# Mutating a nanobody against a homeobox-leucine zipper protein

The target was a homeobox-leucine zipper protein from malvids, possibly just one domain of it.

Target sequence: MEKKKRLTSEQLDSLESSFQEEIKLDPDRKMKLARELGLQPRQVAVWFQNRRARWKAKQLERLYDSLKLEFDAVSREKQKLQDEVS

Starting nanobody, numbered sequentially along the chain: QVQLQESGGGLVQPGGSLRLSCAASGSISEILGAGWYRQAPGKQREPVAISLGDDLEFYAEPVKGRFTISRDNAQNKVYLQMNSLKPEDTAVYYCWLFFLDKGEKSWGQGTQVTVSS

All structures and changes in binding described here are computed predictions, not measurements.

## Round 1: W to N at position 96, L to R at position 100

Both mutations fell in the nanobody's CDR3, where W96 lay against target L63 and L67. Binder L100 contacted target I23, W55 and K56, and its backbone hydrogen-bonded to W55.

The pair was expected to hurt binding badly and was dropped. No reliable pose emerged, possibly because polar side chains had replaced hydrophobic ones in well-packed sites.

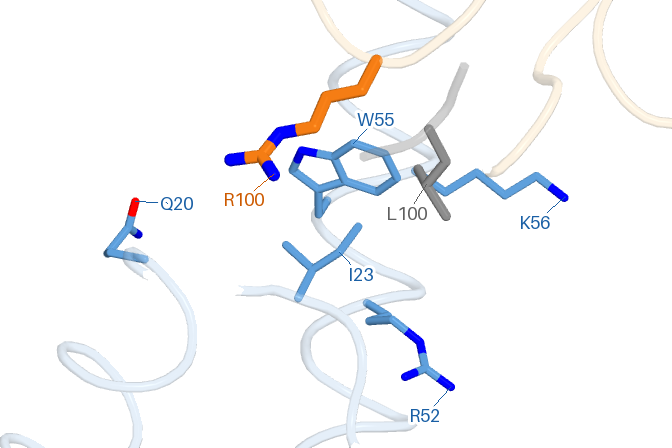
L to R at position 100 near target I23, R52, W55 and K56, with the old side chain gray, the new one orange and target residues blue. Dashes in these pictures mark polar contacts in a single prediction; some don't hold up in repeat predictions, and the text doesn't count them.

## Round 2: G to T at position 53, G to P at position 103

In CDR2, G53 grazed target L60, while G103 in CDR3 brushed target W55, Q59 and R62.

Predicted binding hardly moved, so the baseline stayed. Binder T53 found no lasting contact and P103 only skimmed target Q59 and R62, apparently adding little.

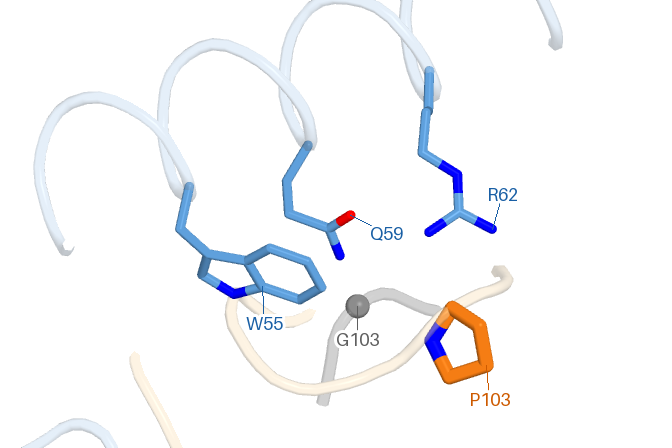
G to P at position 103, with target W55, Q59 and R62.

## Round 3: I to N at position 50, F to M at position 58

Within CDR2, I50 rested on target L67 and F71, and F58 on F71.

These mutations were expected to help, and they entered the baseline. Binder N50 kept only target L67, but M58 reached both L67 and F71, and binder L52 gained target L60. Flexible methionine may fit this hydrophobic stretch of helix better than a rigid ring, though it was not tested alone.

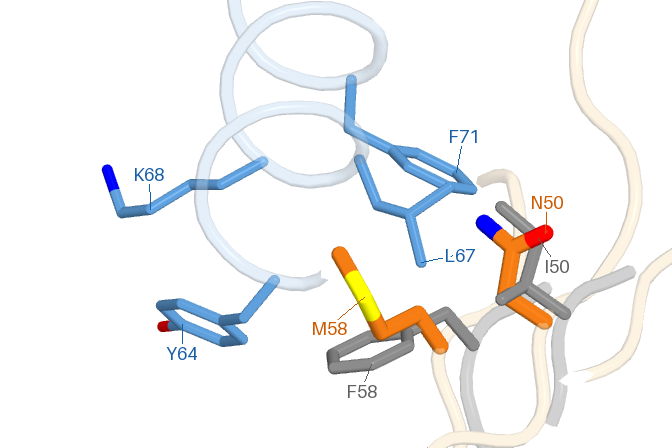
F to M at position 58 and I to N at position 50, with target Y64, L67, K68 and F71.

## Round 4: L to E at position 32, G to I at position 53, F to L at position 98, D to E at position 101

In CDR1, L32 contacted target K56 and L60. Binder G53 grazed target L60, and F98 lay on Q59 and L63. Binder D101 sat against target I23 and K24, with salt bridges to K24 and R52.

The set was expected to hurt and was discarded. Binder E32 and E101 both paired with target K56, and I53 settled on L60. However, binder L98 made only faint contact, the bridges to target K24 and R52 vanished, and L100 lost its hydrogen bond. The new charge pairs probably could not repay the disturbance to CDR3.

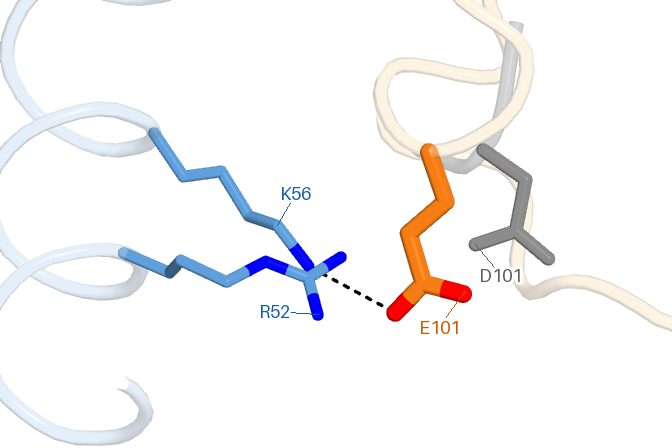
D to E at position 101 with target R52 and K56, the old binder superimposed on the new pose.

## Round 5: Y to L at position 59, G to P at position 103

Binder Y59, in CDR2, lightly touched target F71, and G103 brushed target W55 and Q59.

No real change in binding was expected, and neither mutation was kept. Binder L59 remained peripheral and P103 had no stable contact. Binder D101 lost its bridge to target R52, at no evident net cost.

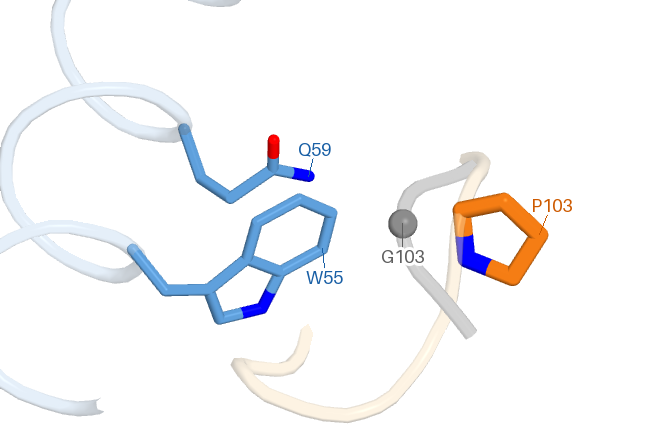
G to P at position 103, with target W55 and Q59.

## Round 6: L to K at position 32, G to V at position 103

Binder L32 leaned on target K56 and L60, while G103 made glancing contact with W55 and Q59.

Expected to hurt severely, this variant was rejected. It could not be placed on the target with confidence. Lysine may have been repelled by target K56, or valine may have strained the CDR3 loop.

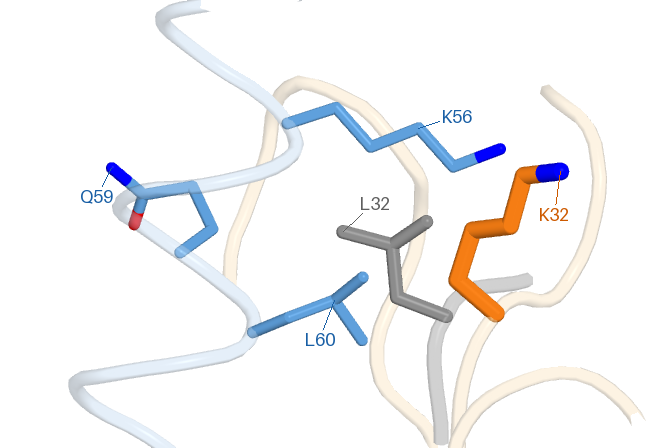
L to K at position 32 with target K56, Q59 and L60, the variant overlaid on the earlier design's pose.

## Round 7: I to V at position 28, I to M at position 31, N to I at position 50, K to P at position 105

The CDR1 residues I28 and I31 had no consistent target contact. Binder N50 lay on target L67, and K105 in CDR3 now only skimmed L63, L67 and E70.

The expected effect was neutral, leaving the baseline in place. Binder V28, M31 and P105 held no steady contacts. Restoring binder I50 recovered target F71, but L100 lost its hydrogen bond, so gains and losses may have cancelled.

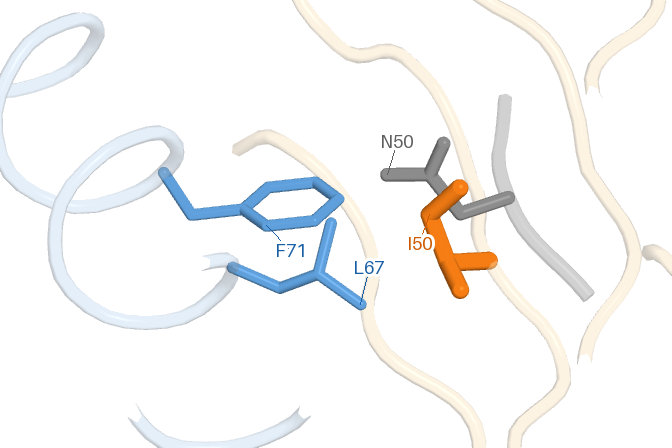
N to I at position 50, with target L67 and F71.

## Round 8: G to D at position 33, N to T at position 50

Binder G33, in CDR1, grazed target L63, and N50 contacted target L67.

The prediction was that these would hurt greatly, and they were set aside. No trustworthy pose was found. Aspartate may have pushed a charge against the target's leucines, though threonine cannot be cleared.

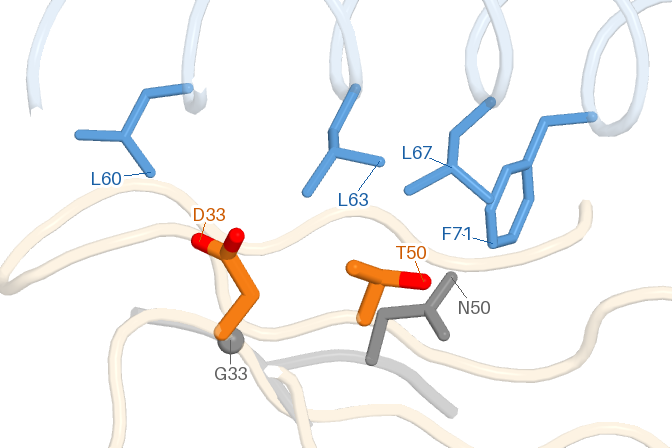
N to T at position 50 and G to D at position 33, with target L60, L63, L67 and F71.

## Round 9: L to G at position 100, D to N at position 101

Binder L100 lay against target W55 and K56, hydrogen-bonding to W55, while D101 bridged to target K24 and R52.

This pair was expected to hurt and was not retained. Binder G100 merely brushed target I23 and W55, and N101 only I23. Removing both bulk and negative charge probably loosened the loop's hold.

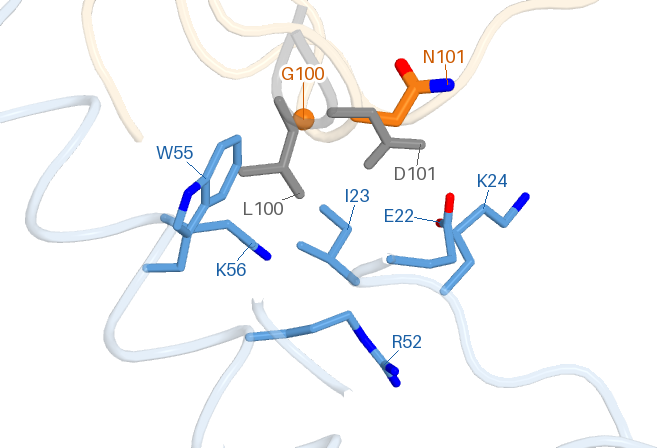
L to G at position 100 and D to N at position 101, with target I23, K24, R52, W55 and K56.

## Round 10: L to Y at position 32, D to G at position 101

Binder L32 touched target K56 and L60, and D101 contacted I23 beside its salt bridges to K24 and R52.

The mutations were expected to hurt considerably, so the baseline stood. Binder Y32 kept only target L60, G101 just grazed W55, and the L100 hydrogen bond disappeared. The ring may have been too bulky, and glycine offered nothing to the target's basic residues.

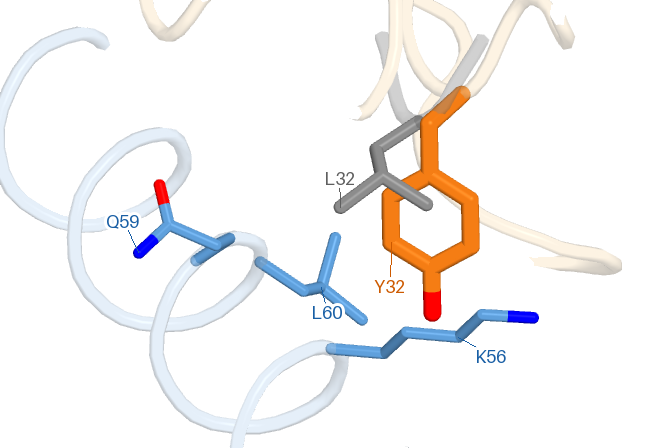
L to Y at position 32, with target K56, Q59 and L60.

## Round 11: I to M at position 28, F to A at position 98

Binder I28 made no lasting contact, whereas F98 rested on target Q59 and L63.

Binding was expected to stay much the same, and the variant was not adopted. Binder A98 still met target L63, and binder L32 spread onto Q59 and L63, although D101 lost its salt bridges. The phenyl ring seemed dispensable, perhaps because a neighbor could cover for it.

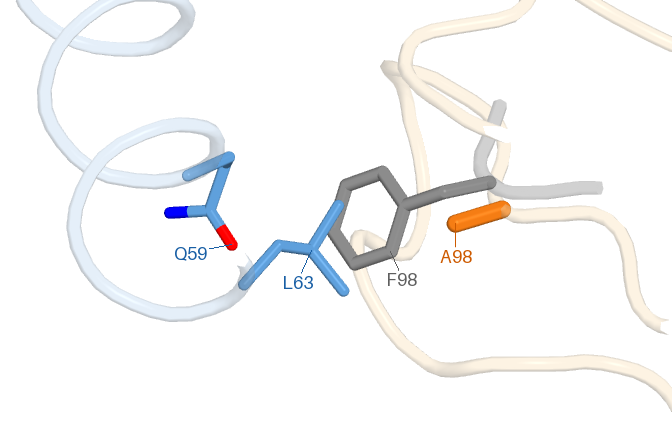
F to A at position 98, with target Q59 and L63.

## Round 12: L to I at position 32, Y to L at position 59, D to E at position 101, K to R at position 105

Binder L32 contacted target K56 and L60, Y59 grazed F71, and D101 paired with K24 and R52. Binder K105 only skimmed target L63, L67 and E70.

Together these were expected to help, and all became part of the baseline. Binder I32 added target Q59, while L59 stayed marginal. Binder R105 lay on target L63 and formed a salt bridge with E70, plausibly aided by arginine's reach. Binder E101 kept its bridge to target R52, now shared with binder E30, but approached the like-charged target E22. Since E101 also appeared in round 4, its value may depend on its neighbors.

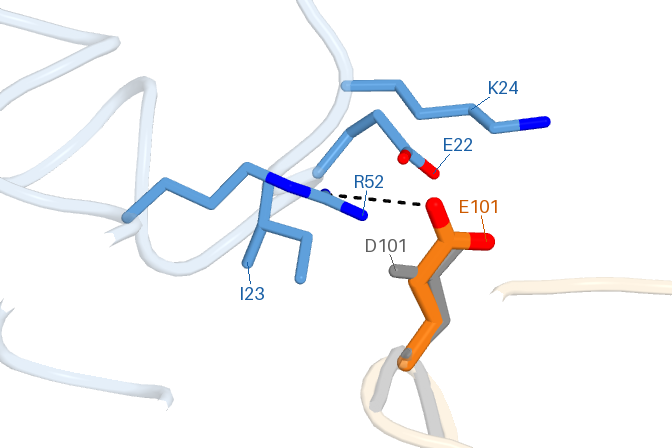
D to E at position 101, with target E22, I23, K24 and R52.

## Round 13: I to G at position 32, N to G at position 50

Binder I32 covered target K56, Q59 and L60, and N50 met L67.

The glycines were expected to hurt and went no further. Binder G32 only brushed target L60, G50 only F71, and L100 lost its hydrogen bond. Stripping the side chains likely left gaps along the helix.

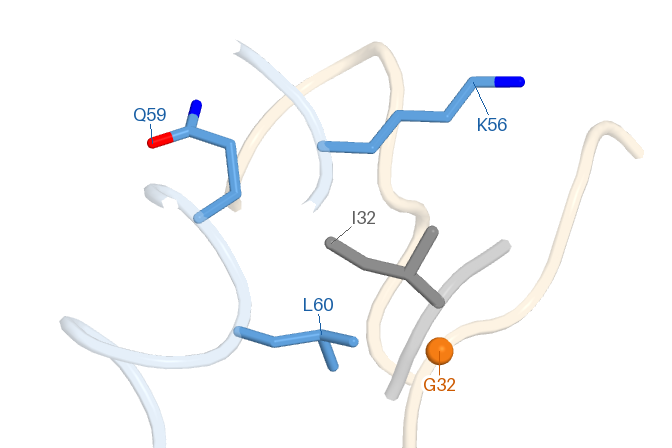
I to G at position 32, with target K56, Q59 and L60.

## Round 14: L to G at position 56, R to W at position 105

Binder L56, in CDR2, rested on target Y64. Binder R105 contacted target L63 and paired with E70.

This combination was expected to hurt and was abandoned. Binder G56 lost target Y64, and W105 lay against L63 and L67 without the salt bridge. The added hydrophobic contact apparently did not offset those losses.

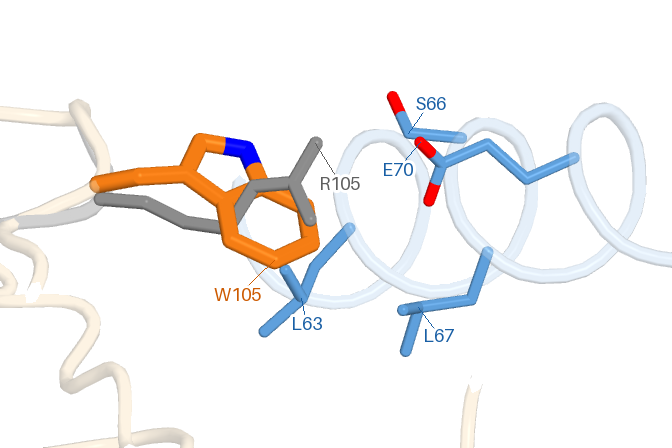
R to W at position 105, with target L63, S66, L67 and E70.

## Round 15: F to A at position 98, G to P at position 103

Binder F98 lay on target Q59 and L63, while G103 just reached Q59.

The pair was expected to help and became the baseline. Binder P103 now nestled against target W55 and Q59, A98 grazed L63, and I32 shifted from Q59 to L63. Each mutation had earlier appeared in neutral variants. Removing the phenyl ring may have made room for proline, or the round 12 mutations may have prepared the site.

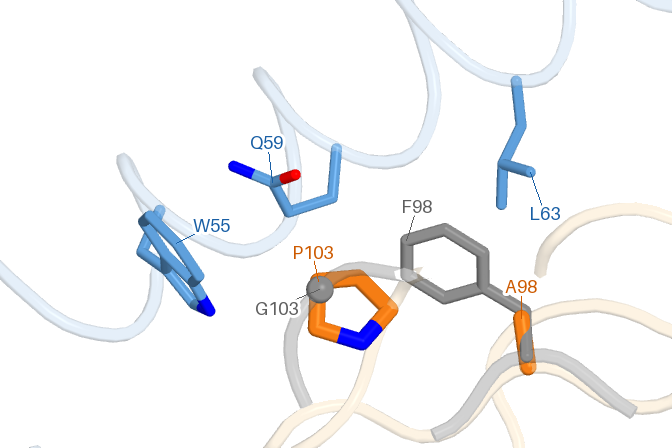
G to P at position 103 and F to A at position 98, with target W55, Q59 and L63.

## Round 16: L to V at position 100, R to K at position 105

Binder L100 contacted target W55 and K56, and R105 spanned L63 and E70.

Though conservative, these mutations were expected to hurt and were not kept. Binder V100 retained the backbone hydrogen bond but no longer packed against target W55, and K105 only brushed S66 and E70. Both replacements may have lacked the necessary reach.

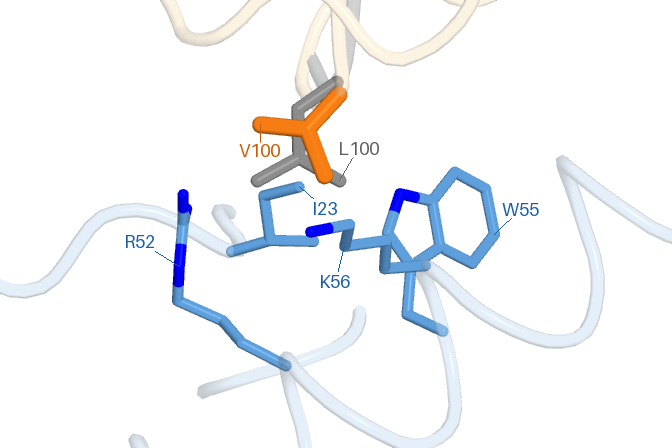
L to V at position 100, with target I23, R52, W55 and K56.

## The resulting design

The best design came from round 15 and also carried the mutations of rounds 3 and 12. It was predicted to bind far better than the starting nanobody, with moderate confidence in the modelled interface.

Final sequence: QVQLQESGGGLVQPGGSLRLSCAASGSISEIIGAGWYRQAPGKQREPVANSLGDDLEMLAEPVKGRFTISRDNAQNKVYLQMNSLKPEDTAVYYCWLAFLEKPERSWGQGTQVTVSS

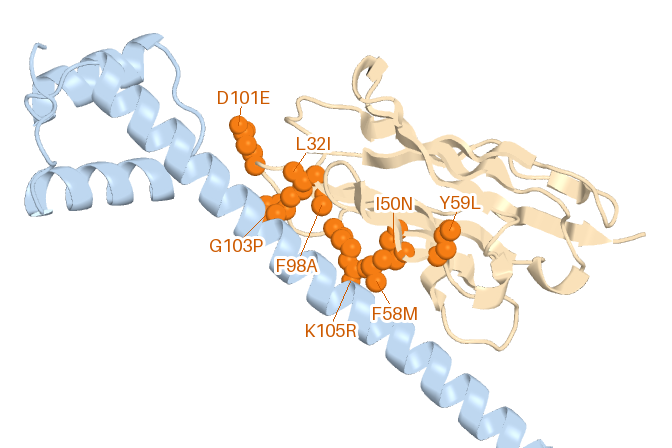
The final complex, with the target pale blue, the binder pale orange and side chains that differ from the start as orange spheres.

## What this target wants from a binder

The predictions favored mostly hydrophobic cover for the target's helical L63, Y64, L67, F71 and V74, supplied by binder P47, L52, L56, M58 and W96, with N50 tolerated alongside. Near target W55, K56 and Q59, they favored leucine at binder position 100 with its backbone hydrogen bond, a medium aliphatic residue at 32, and proline at 103 combined with alanine at 98.

Complementary charges flanked this packing: binder E30 faced target K56, an acid at 101 faced R52, and R105 faced E70, which also hydrogen-bonded to framework Y37.

Because mutations were always combined, the cautions are inferences. The predictions argued against charge, an aromatic ring or glycine at binder position 32, aspartate at 33, a polar replacement for W96, a smaller or charged residue at 100, and loss of the acid at 101.